Editing a minibinder against a DUF559 domain-containing protein

The target is a DUF559 domain-containing protein from unclassified Elusimicrobiota.

Target sequence, possibly a single domain: MKEQEIQTYLDKRLKETAEWINNAVRSRFLALSQACDQSSPVERILLAEMLIGLPEEVAIIPQKDITGMGFPCIVDFLLVLPHTKKSVIVECDGERHQKDPRTIKDDKKRDRRLLLSGIPVLRFTTDEILYHAADVIHELRKARDLFDR

Starting binder sequence: MDKDLVQAKLTGRGAMGLEKMAQSLKDKDKYFKLVEKVIIIALQEDFEKALELMKKVYDELKAKIDPNDEEAQEGLKKAEEAIKTVEEALAQ

Modelled complex:
Amino acid sequence: MKEQEIQTYLDKRLKETAEWINNAVRSRFLALSQACDQSSPVERILLAEMLIGLPEEVAIIPQKDITGMGFPCIVDFLLVLPHTKKSVIVECDGERHQKDPRTIKDDKKRDRRLLLSGIPVLRFTTDEILYHAADVIHELRKARDLFDR
Amino acid sequence: MDKDLVQAKLTGRGAMGLEKMAQSLKDKDKYFKLVEKVIIIALQEDFEKALELMKKVYDELKAKIDPNDEEAQEGLKKAEEAIKTVEEALAQ
């Protein structure tokens, strides 16, 4: 998807929901989107959807280096849950992993180790984010309900 | 120091608190841009600099907001709590 098409989609999305979004969501989107992987426009789309669709108390940190958690990697998003302070990792699957010589096997092993450390990983495809965003947000809300209790 | 908690407070609850404080002000766009800077600095993990700017913005907004504006007062509480949490974490 071209950068112009992504920007056009984001502008339309923001306009359609402007009456329900205060200026603060737009301002945070502009700041946080600069930290997203600029080679992956779908990450900025997911960021926008999460800022609109998740409770404001859920912190969203793009391109988080999780070396401090014992895993030397950068994840697409780290969500920090407001009540338990637990983290949820969210990944835009398929674009970056298919091009990296690291294998799907390495991703599955890392996800398993993260889960055993109390940090779930939710992966969504480009298609899910672009065409089924409501389902993506619904699943993220379920993850919040499960891990923030 | 819990760096993830500090970063979460600066980029989330604290920033949202400041934005809520500013929402009804005529010059709100000035403050929205300052909050963007706080978030960017916090993402760069310069937590002391991000906190310093957040406190400066908080102090300016606190002096401007209407005590009867419930949404702005909620923002004040969120920003104040986040600042205190970050200060305590950085002191450790």
């Amino acid at each position: 998807m071209k950068e112009q098409e992504i920007q056009t989609y984001l502008d339309k999305r923001l306009k359609e929901t402007a009456e329900w979004i205060n200026n603060a969501v737009r301002s945070r989107f502009l700041a946080l989107s600069q930290a997203c992987d600029q080679s992956s426009p779908v990450e900025r789309i997911l960021l926008a959807e999460m800022l609109i669709g998740l409770p404001e108390e859920v912190a969203i940190i793009p391109q988080k280096d999780i070396t401090g958690m014992g895993f030397p990697c950068i994840v697409d998003f780290l969500l920090v849950l407001p009540h338990t302070k637990k983290s949820v990792i969210v990944e835009c699957d398929g674009e970056r992993h298919q091009k990296d010589p690291r294998t799907i096997k390495d991703d599955k092993k890392r996800d398993r180790r993260l889960l055993l450390s109390g940090i779930p990983v939710l992966r969504f495809t480009t298609d899910e984010i672009l065409y089924h965003a409501a389902d993506v947000i619904h699943e993220l809300r379920k993850a919040r309900d499960l891990f923030d209790r | 120091m819990d760096k993830d908690l500090v970063q979460a407070k600066l980029t989330g609850r604290g920033a949202m608190g400041l934005e809520k404080m500013a929402q009804s002000l005529k010059d709100k766009d000035k403050y929205f841009k300052l909050v963007e800077k706080v978030i960017i600095i916090a993402l760069q993990e310069d937590f002391e600099k991000a906190l310093e700017l957040m406190k400066k913005v908080y102090d300016e907004l606190k002096a401007k907001i209407d005590p009867n504006d419930e949404e702005a007062q909620e923002g004040l509480k969120k920003a104040e709590e986040a600042i205190k949490t970050v200060e305590e974490a950085l002191a450790q």

All structures and outcomes here are computed predictions, and none has been checked by experiment.

Trial 1 makes p.Arg13Ile in helix 1 of the starting binder, the initial reference. Arg13 only grazes target Glu57. The edit is predicted to be beneficial and becomes the reference. Ile13 packs against Glu57, suggesting that a compact hydrophobic group fits the glutamate's carbon stem better than a flexible arginine that forms no steady salt bridge.

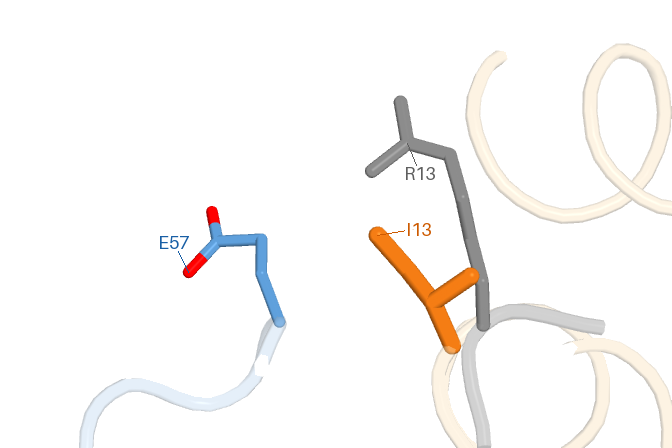
The edit p.Arg13Ile beside target Glu57, with the old side chain in gray, the new one in orange and the target in blue. The close-ups each come from a single predicted structure, whose polar contacts are dashed; a bond that most other predictions lack is treated as absent in the text.

Trial 2 makes p.Asp4Asn/p.Gly12Ser/p.Gln23Asn/p.Glu36Gln. In binder helix 1, Asp4 forms a salt bridge with target Lys64, Gly12 brushes target Arg28, and Gln23 brushes target Asn22 and Asn23. Glu36 in helix 2 rests on target Ala31. The variant outperforms the reference in silico by a wide margin and replaces it. Asn4 hydrogen bonds to Lys64, Ser12 packs against target Ala59, and Gln36 spreads across target Ser27, Leu30 and Ala31, while binder Asn23 has no lasting contact. Broader packing by both helices may explain the gain, though no single edit can be credited.

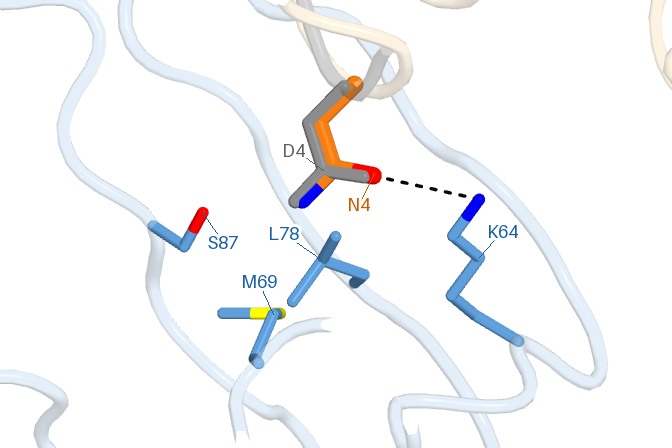
The edit p.Asp4Asn with target Lys64, Met69, Leu78 and Ser87.

Trial 3 tests p.Thr11Ile/p.Phe32Leu/p.Gln36Thr/p.Glu45Arg. Thr11 in helix 1 skims target Arg28 and Ile61, Phe32 in helix 2 makes a backbone hydrogen bond to target Ser27, Gln36 covers target Ser27, Leu30 and Ala31, and loop residue Glu45 pairs with target Lys64. The set is predicted to be strongly deleterious. Ile11 meets Ile61 and binder Leu32 keeps the backbone bond, but Thr36 reaches only Ala31 and Arg45 puts a positive charge near Lys64. Repulsion and reduced packing are plausible causes.

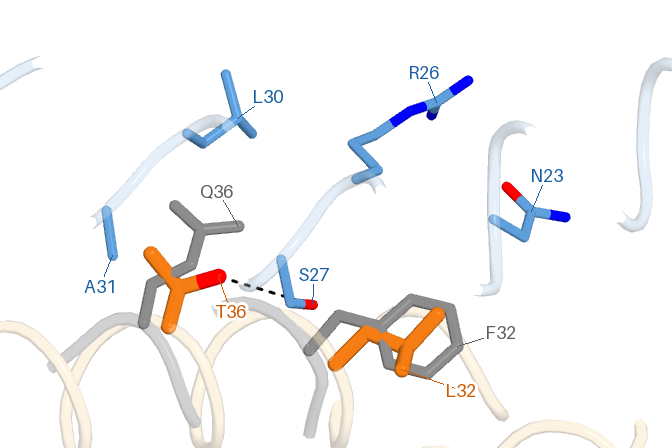
The edits p.Gln36Thr/p.Phe32Leu with target Asn23, Ser27, Leu30 and Ala31.

Trial 4 applies p.Asn4Ser/p.Ser12Pro, where Asn4 bonds to target Lys64 and Ser12 sits on target Ala59. This variant underperforms badly in silico. Ser4 makes only glancing contacts, and Pro12 lies against target Glu57 and Ala59. Binder Ile13 loses its packing on Glu57, and binder Lys20 and Lys78 lose their salt bridges to target Glu56. Proline, which lacks a backbone amide hydrogen, may distort helix 1.

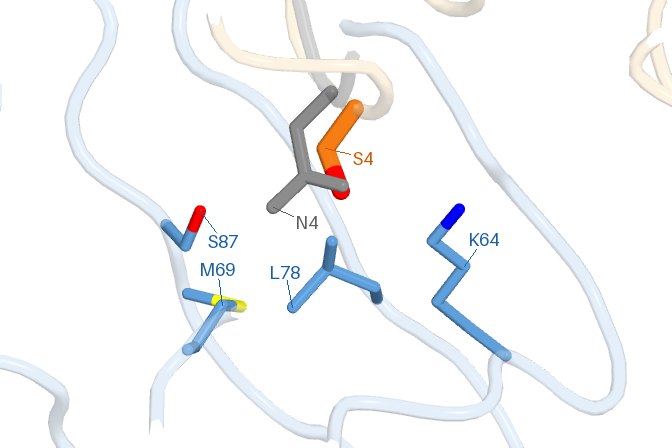
The edit p.Asn4Ser near target Lys64, Met69, Leu78 and Ser87.

Trial 5 combines p.Ile13Val/p.Glu19Lys/p.Ile40Ala/p.Lys78Ala. Ile13 touches target Glu57, Glu19 in helix 1 hydrogen bonds to target Ser27, Ile40 in helix 2 rests on target Ala31, and Lys78 in helix 4 pairs with target Glu56 and Glu57. Together the edits are predicted to diminish binding. Val13 keeps its contact and Lys19 lies along target Asn23, Ala24 and Ser27, but neither new alanine engages the target, and binder Gln36 slips off Ser27. Thinner packing by helix 2 is one possible cause among several.

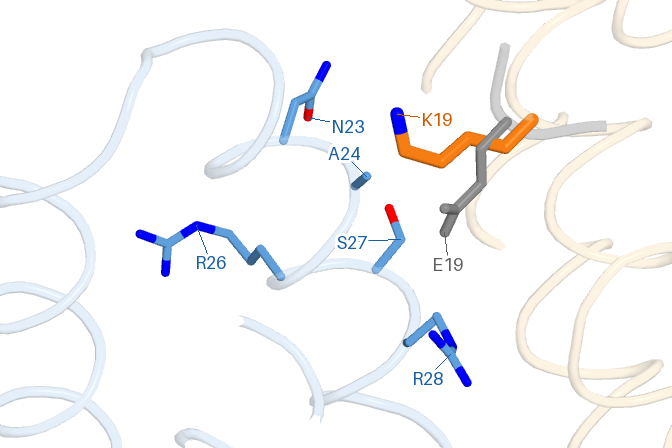
The edit p.Glu19Lys with target Asn23, Ala24, Ser27 and Arg28.

Trial 6 makes p.Asn4Ser/p.Gln7Tyr/p.Met16Ser/p.Ile39Thr. In helix 1, Asn4 and Gln7 hydrogen bond to target Lys64, Gln7 also touches target Ile61, and Met16 leans on target Glu56. Ile39 in helix 2 sits among target Arg28, Ala31 and Leu32. The combination is predicted to diminish binding sharply. Ser4 and Tyr7 both lack the Lys64 bond, although Tyr7 stays on Ile61 and bonds to the backbone of target Ile60. Ser16 adds a hydrogen bond to Glu56, and Thr39 loses Arg28. The new bonds apparently cannot offset the losses at Lys64 and a polar group at a hydrophobic patch.

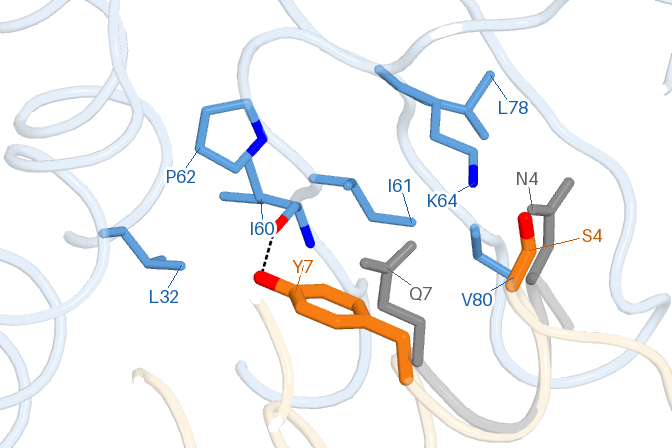
The edits p.Asn4Ser/p.Gln7Tyr with target Ile60, Ile61, Lys64, Leu78 and Val80.

Trial 7 tests p.Asn4Ala/p.Glu19Thr/p.Ile40Gln/p.Lys78Asn. On the target, the old residues contact Lys64, Ser27, Ala31 and the Glu56 and Glu57 pair, respectively. The set is predicted to be neutral and is not kept. Ala4 and Asn78 make only faint contacts, Thr19 meets target Ala24, and Gln40 hydrogen bonds to target Gln34. Binder Met16 and Glu71 gain packing on target Ala24 and Trp20, respectively. Either the lost contacts matter little or the new ones compensate.

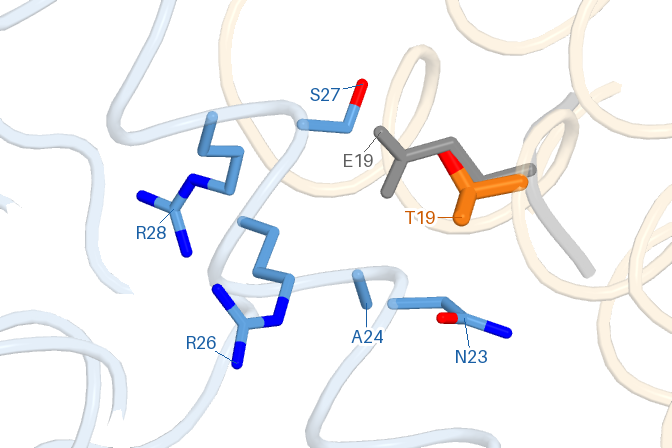
The edit p.Glu19Thr with target Asn23, Ala24, Ser27 and Arg28.

Trial 8 makes p.Gln36Lys alone, replacing the glutamine that spans target Ser27, Leu30 and Ala31. In silico, it underperforms the reference. Lys36 retains only Ala31, which suggests that a neutral amide lies along this uncharged stretch of target helix better than a charged amine does.

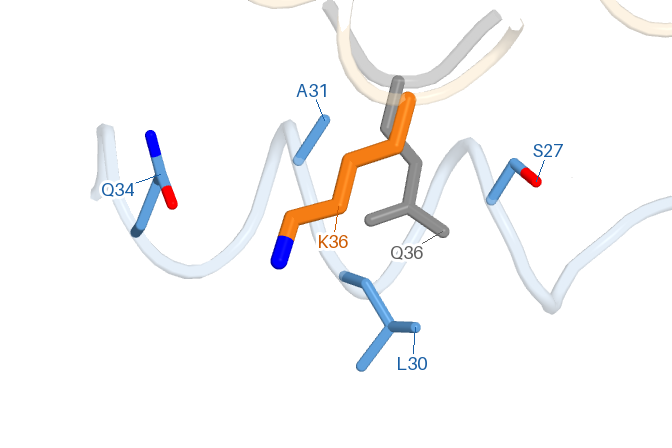
The edit p.Gln36Lys with target Ser27, Leu30, Ala31 and Gln34.

Trial 9, p.Gln36Tyr/p.Glu45Ala, changes that same glutamine and the loop glutamate paired with target Lys64. The prediction is strongly deleterious. Tyr36 touches target Leu30 and Ala31 but misses Ser27, Ala45 has no stable partner, and binder Ile39 comes off target Leu32. The bulky ring may displace helix 2, though its effect cannot be separated from the lost salt bridge.

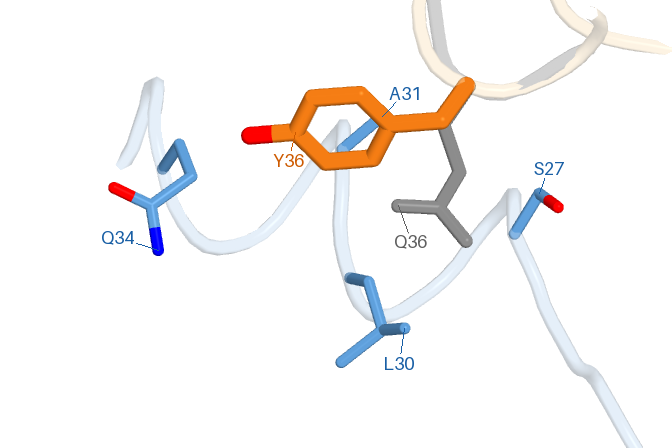
The edit p.Gln36Tyr with target Ser27, Leu30, Ala31 and Gln34.

Trial 10 applies p.Lys78Ile to the helix 4 lysine that forms salt bridges with target Glu56 and Glu57. Predicted binding is essentially unchanged, so the reference stays. Ile78 makes no lasting contact, and binder Lys20 also loses its bridge to Glu56. These charge pairs seem to add little, perhaps because water competes for them.

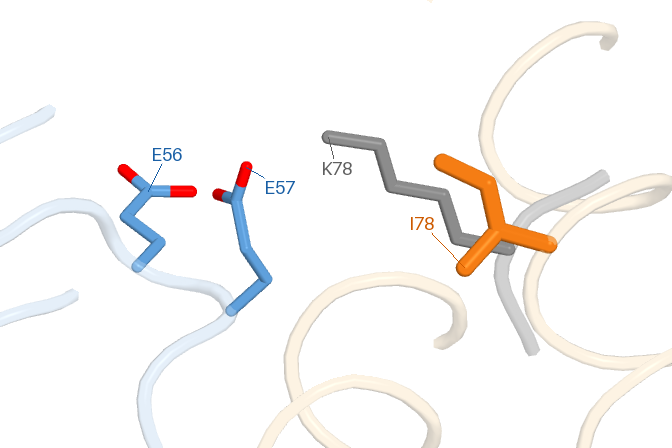
The edit p.Lys78Ile with target Glu56 and Glu57.

Trial 11 combines p.Asn4Lys/p.Thr11Val/p.Ser12Thr/p.Phe32Val. Asn4 bonds to target Lys64, Thr11 skims target Arg28 and Ile61, Ser12 sits on target Ala59, and Phe32 has its backbone bond to target Ser27. These edits are predicted to be deleterious. Lys4 packs against target Met69 and Leu78, Val11 remains marginal, Thr12 adds target Glu57, and Val32 only grazes Ser27. Binder Lys9 now lies near target Lys85, and binder Lys78 loses its bridge to target Glu56. Lost hydrogen bonds and positive charge near target lysines may both contribute.

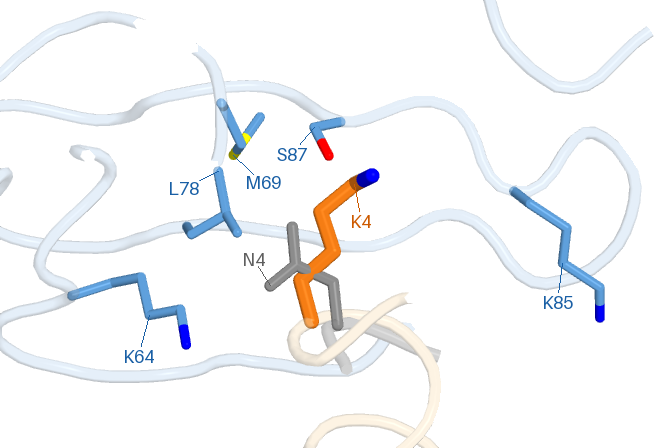
The edit p.Asn4Lys with target Lys64, Met69, Leu78 and Lys85.

Trial 12 isolates p.Phe32Leu, at the residue whose backbone bonds to target Ser27. The edit is predicted to be neutral and is not adopted. Binder Leu32 just brushes target Asn23 and Ser27. The ring therefore seems dispensable, and the loss in trial 3 probably stems from the other edits there.

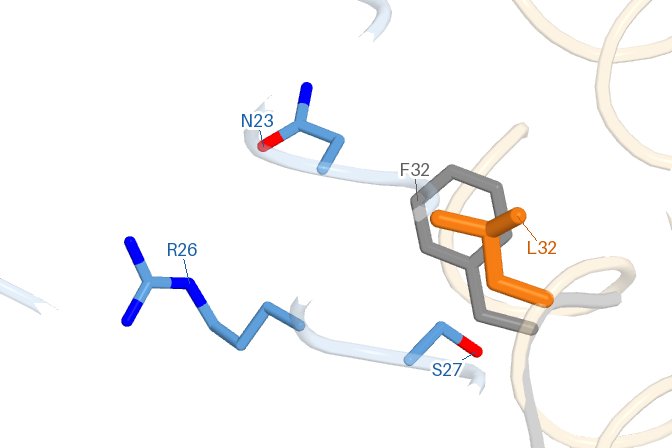
The edit p.Phe32Leu with target Asn23, Arg26 and Ser27.

Trial 13 makes p.Asn4Trp/p.Thr11Asp/p.Val35Ser/p.Glu45Tyr. Asn4 and Glu45 both engage target Lys64, Thr11 skims target Arg28 and Ile61, and Val35 in helix 2 lightly touches target Ser27. The variant underperforms severely in silico. It cannot be placed reliably on the target, so no new contacts are available to explain the result. Crowding of Lys64 by two large rings is only a guess.

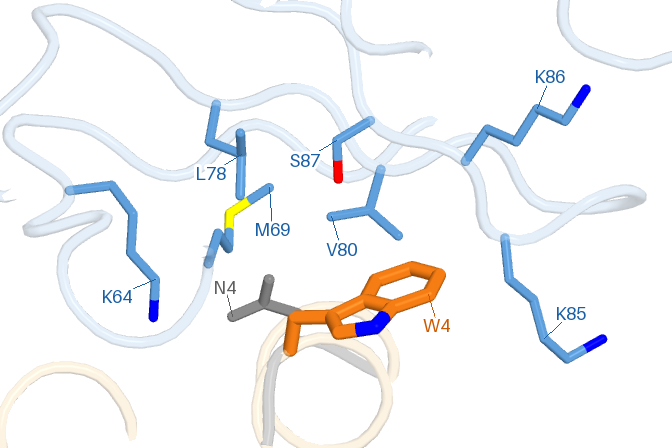
The edit p.Asn4Trp, overlaid on the reference pose, with target Lys64, Met69, Leu78 and Val80.

Trial 14 tests p.Lys20Arg/p.Thr85Ile. Lys20 in helix 1 forms a salt bridge with target Glu56, while Thr85 in helix 4 has no stable target contact. The pair is predicted to boost binding and is carried forward as the reference. Arg20 keeps the bridge and also packs against target Trp20, Ile85 stays off the target, and binder Lys78 loses its bridge to Glu56. Arginine's flat guanidinium group suits both an aromatic ring and a carboxylate, though Ile85 could also help within the binder's fold.

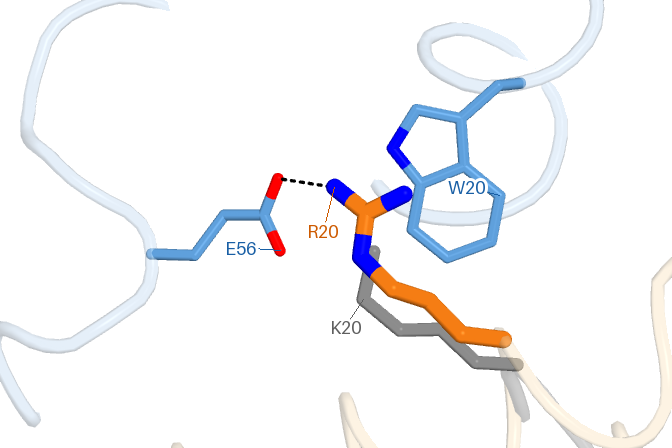
The edit p.Lys20Arg with target Trp20 and Glu56.

Trial 15 applies p.Glu19Leu/p.Glu74Lys. In the new reference, Glu19 lies against target Trp20 and Arg28, and Glu74 in helix 4 holds no target contact. The variant is about level in silico and is not kept. Leu19 touches target Trp20 and Ser27, and Lys74 stays clear. Binder Met16 gains Trp20 and Arg28, and binder Asn23 bonds to target Asn23, while binder Gln36 loses a hydrogen bond to Ser27. Gains and losses may cancel.

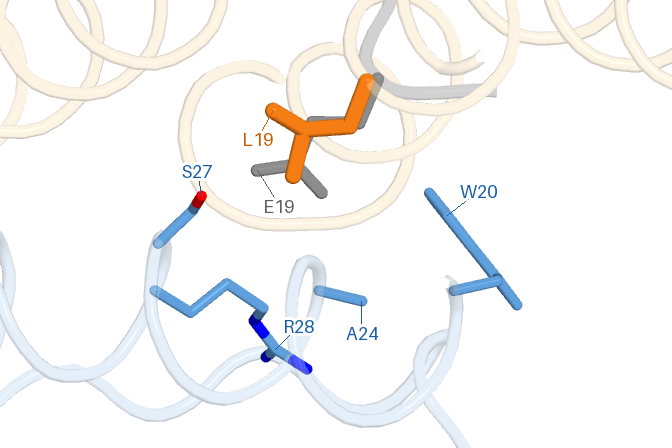
The edit p.Glu19Leu with target Trp20, Ala24, Ser27 and Arg28.

Trial 16 makes p.Glu74Lys alone, reversing the charge of a residue with no steady target partner. The predicted effect is neutral, and the reference stands. Lys74 finds no partner either, which is probably why its charge matters little.

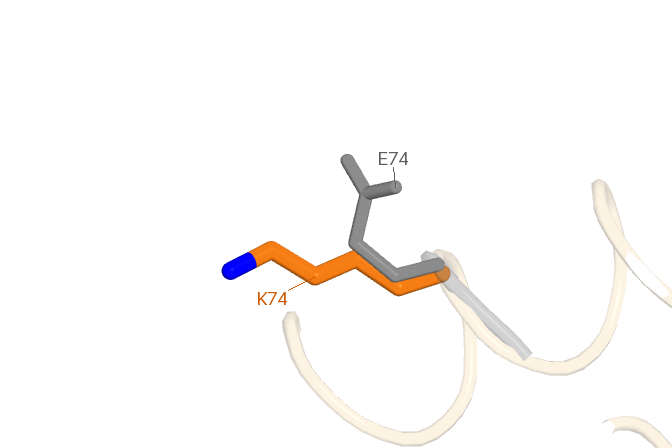
The edit p.Glu74Lys, with no target residue near enough to draw.

The best design overall comes from trial 14 and carries p.Asp4Asn/p.Gly12Ser/p.Arg13Ile/p.Lys20Arg/p.Gln23Asn/p.Glu36Gln/p.Thr85Ile. It far outperforms the starting binder in silico, with a confidently predicted interface.

Final binder sequence: MDKNLVQAKLTSIGAMGLERMANSLKDKDKYFKLVQKVIIIALQEDFEKALELMKKVYDELKAKIDPNDEEAQEGLKKAEEAIKIVEEALAQ

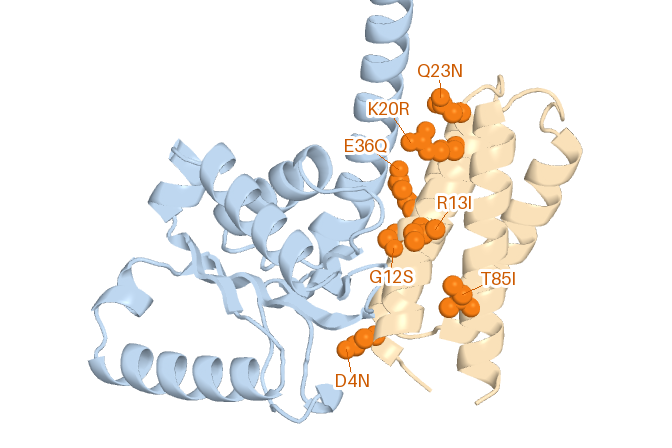
The final complex, with the target in pale blue, the binder in pale orange and side chains that differ from the start as orange spheres.

The predictions favor a binder that engages this target through helices 1 and 2. In helix 1, they favor Leu5 against target Lys85, small Ala8 and Ser12 against target Val80 and Ala59, hydrophobic Ile13 and Met16 along target Glu57 and Glu56, and Arg20 reaching both target Trp20 and Glu56. Target Lys64 is best met by the amides of binder Asn4 and Gln7 and the acid of Glu45, although alanine at position 4 is tolerated in one combination. In helix 2, the favored arrangement is neutral Gln36 across target Ser27 and Ala31, with hydrophobic Ile39, Ile40 and Leu43 over target Ala31 and Leu32. Of these preferences, only Ile13 and Gln36 are supported by single edits.

Binder positions 32, 74 and 78 tolerate the single edits tried. The predictions disfavor lysine at binder position 36. With less certainty, since the edits come in groups, they also disfavor threonine or tyrosine there, proline at 12, lysine or tryptophan at 4, a polar residue at 39 and loss of the acid at 45.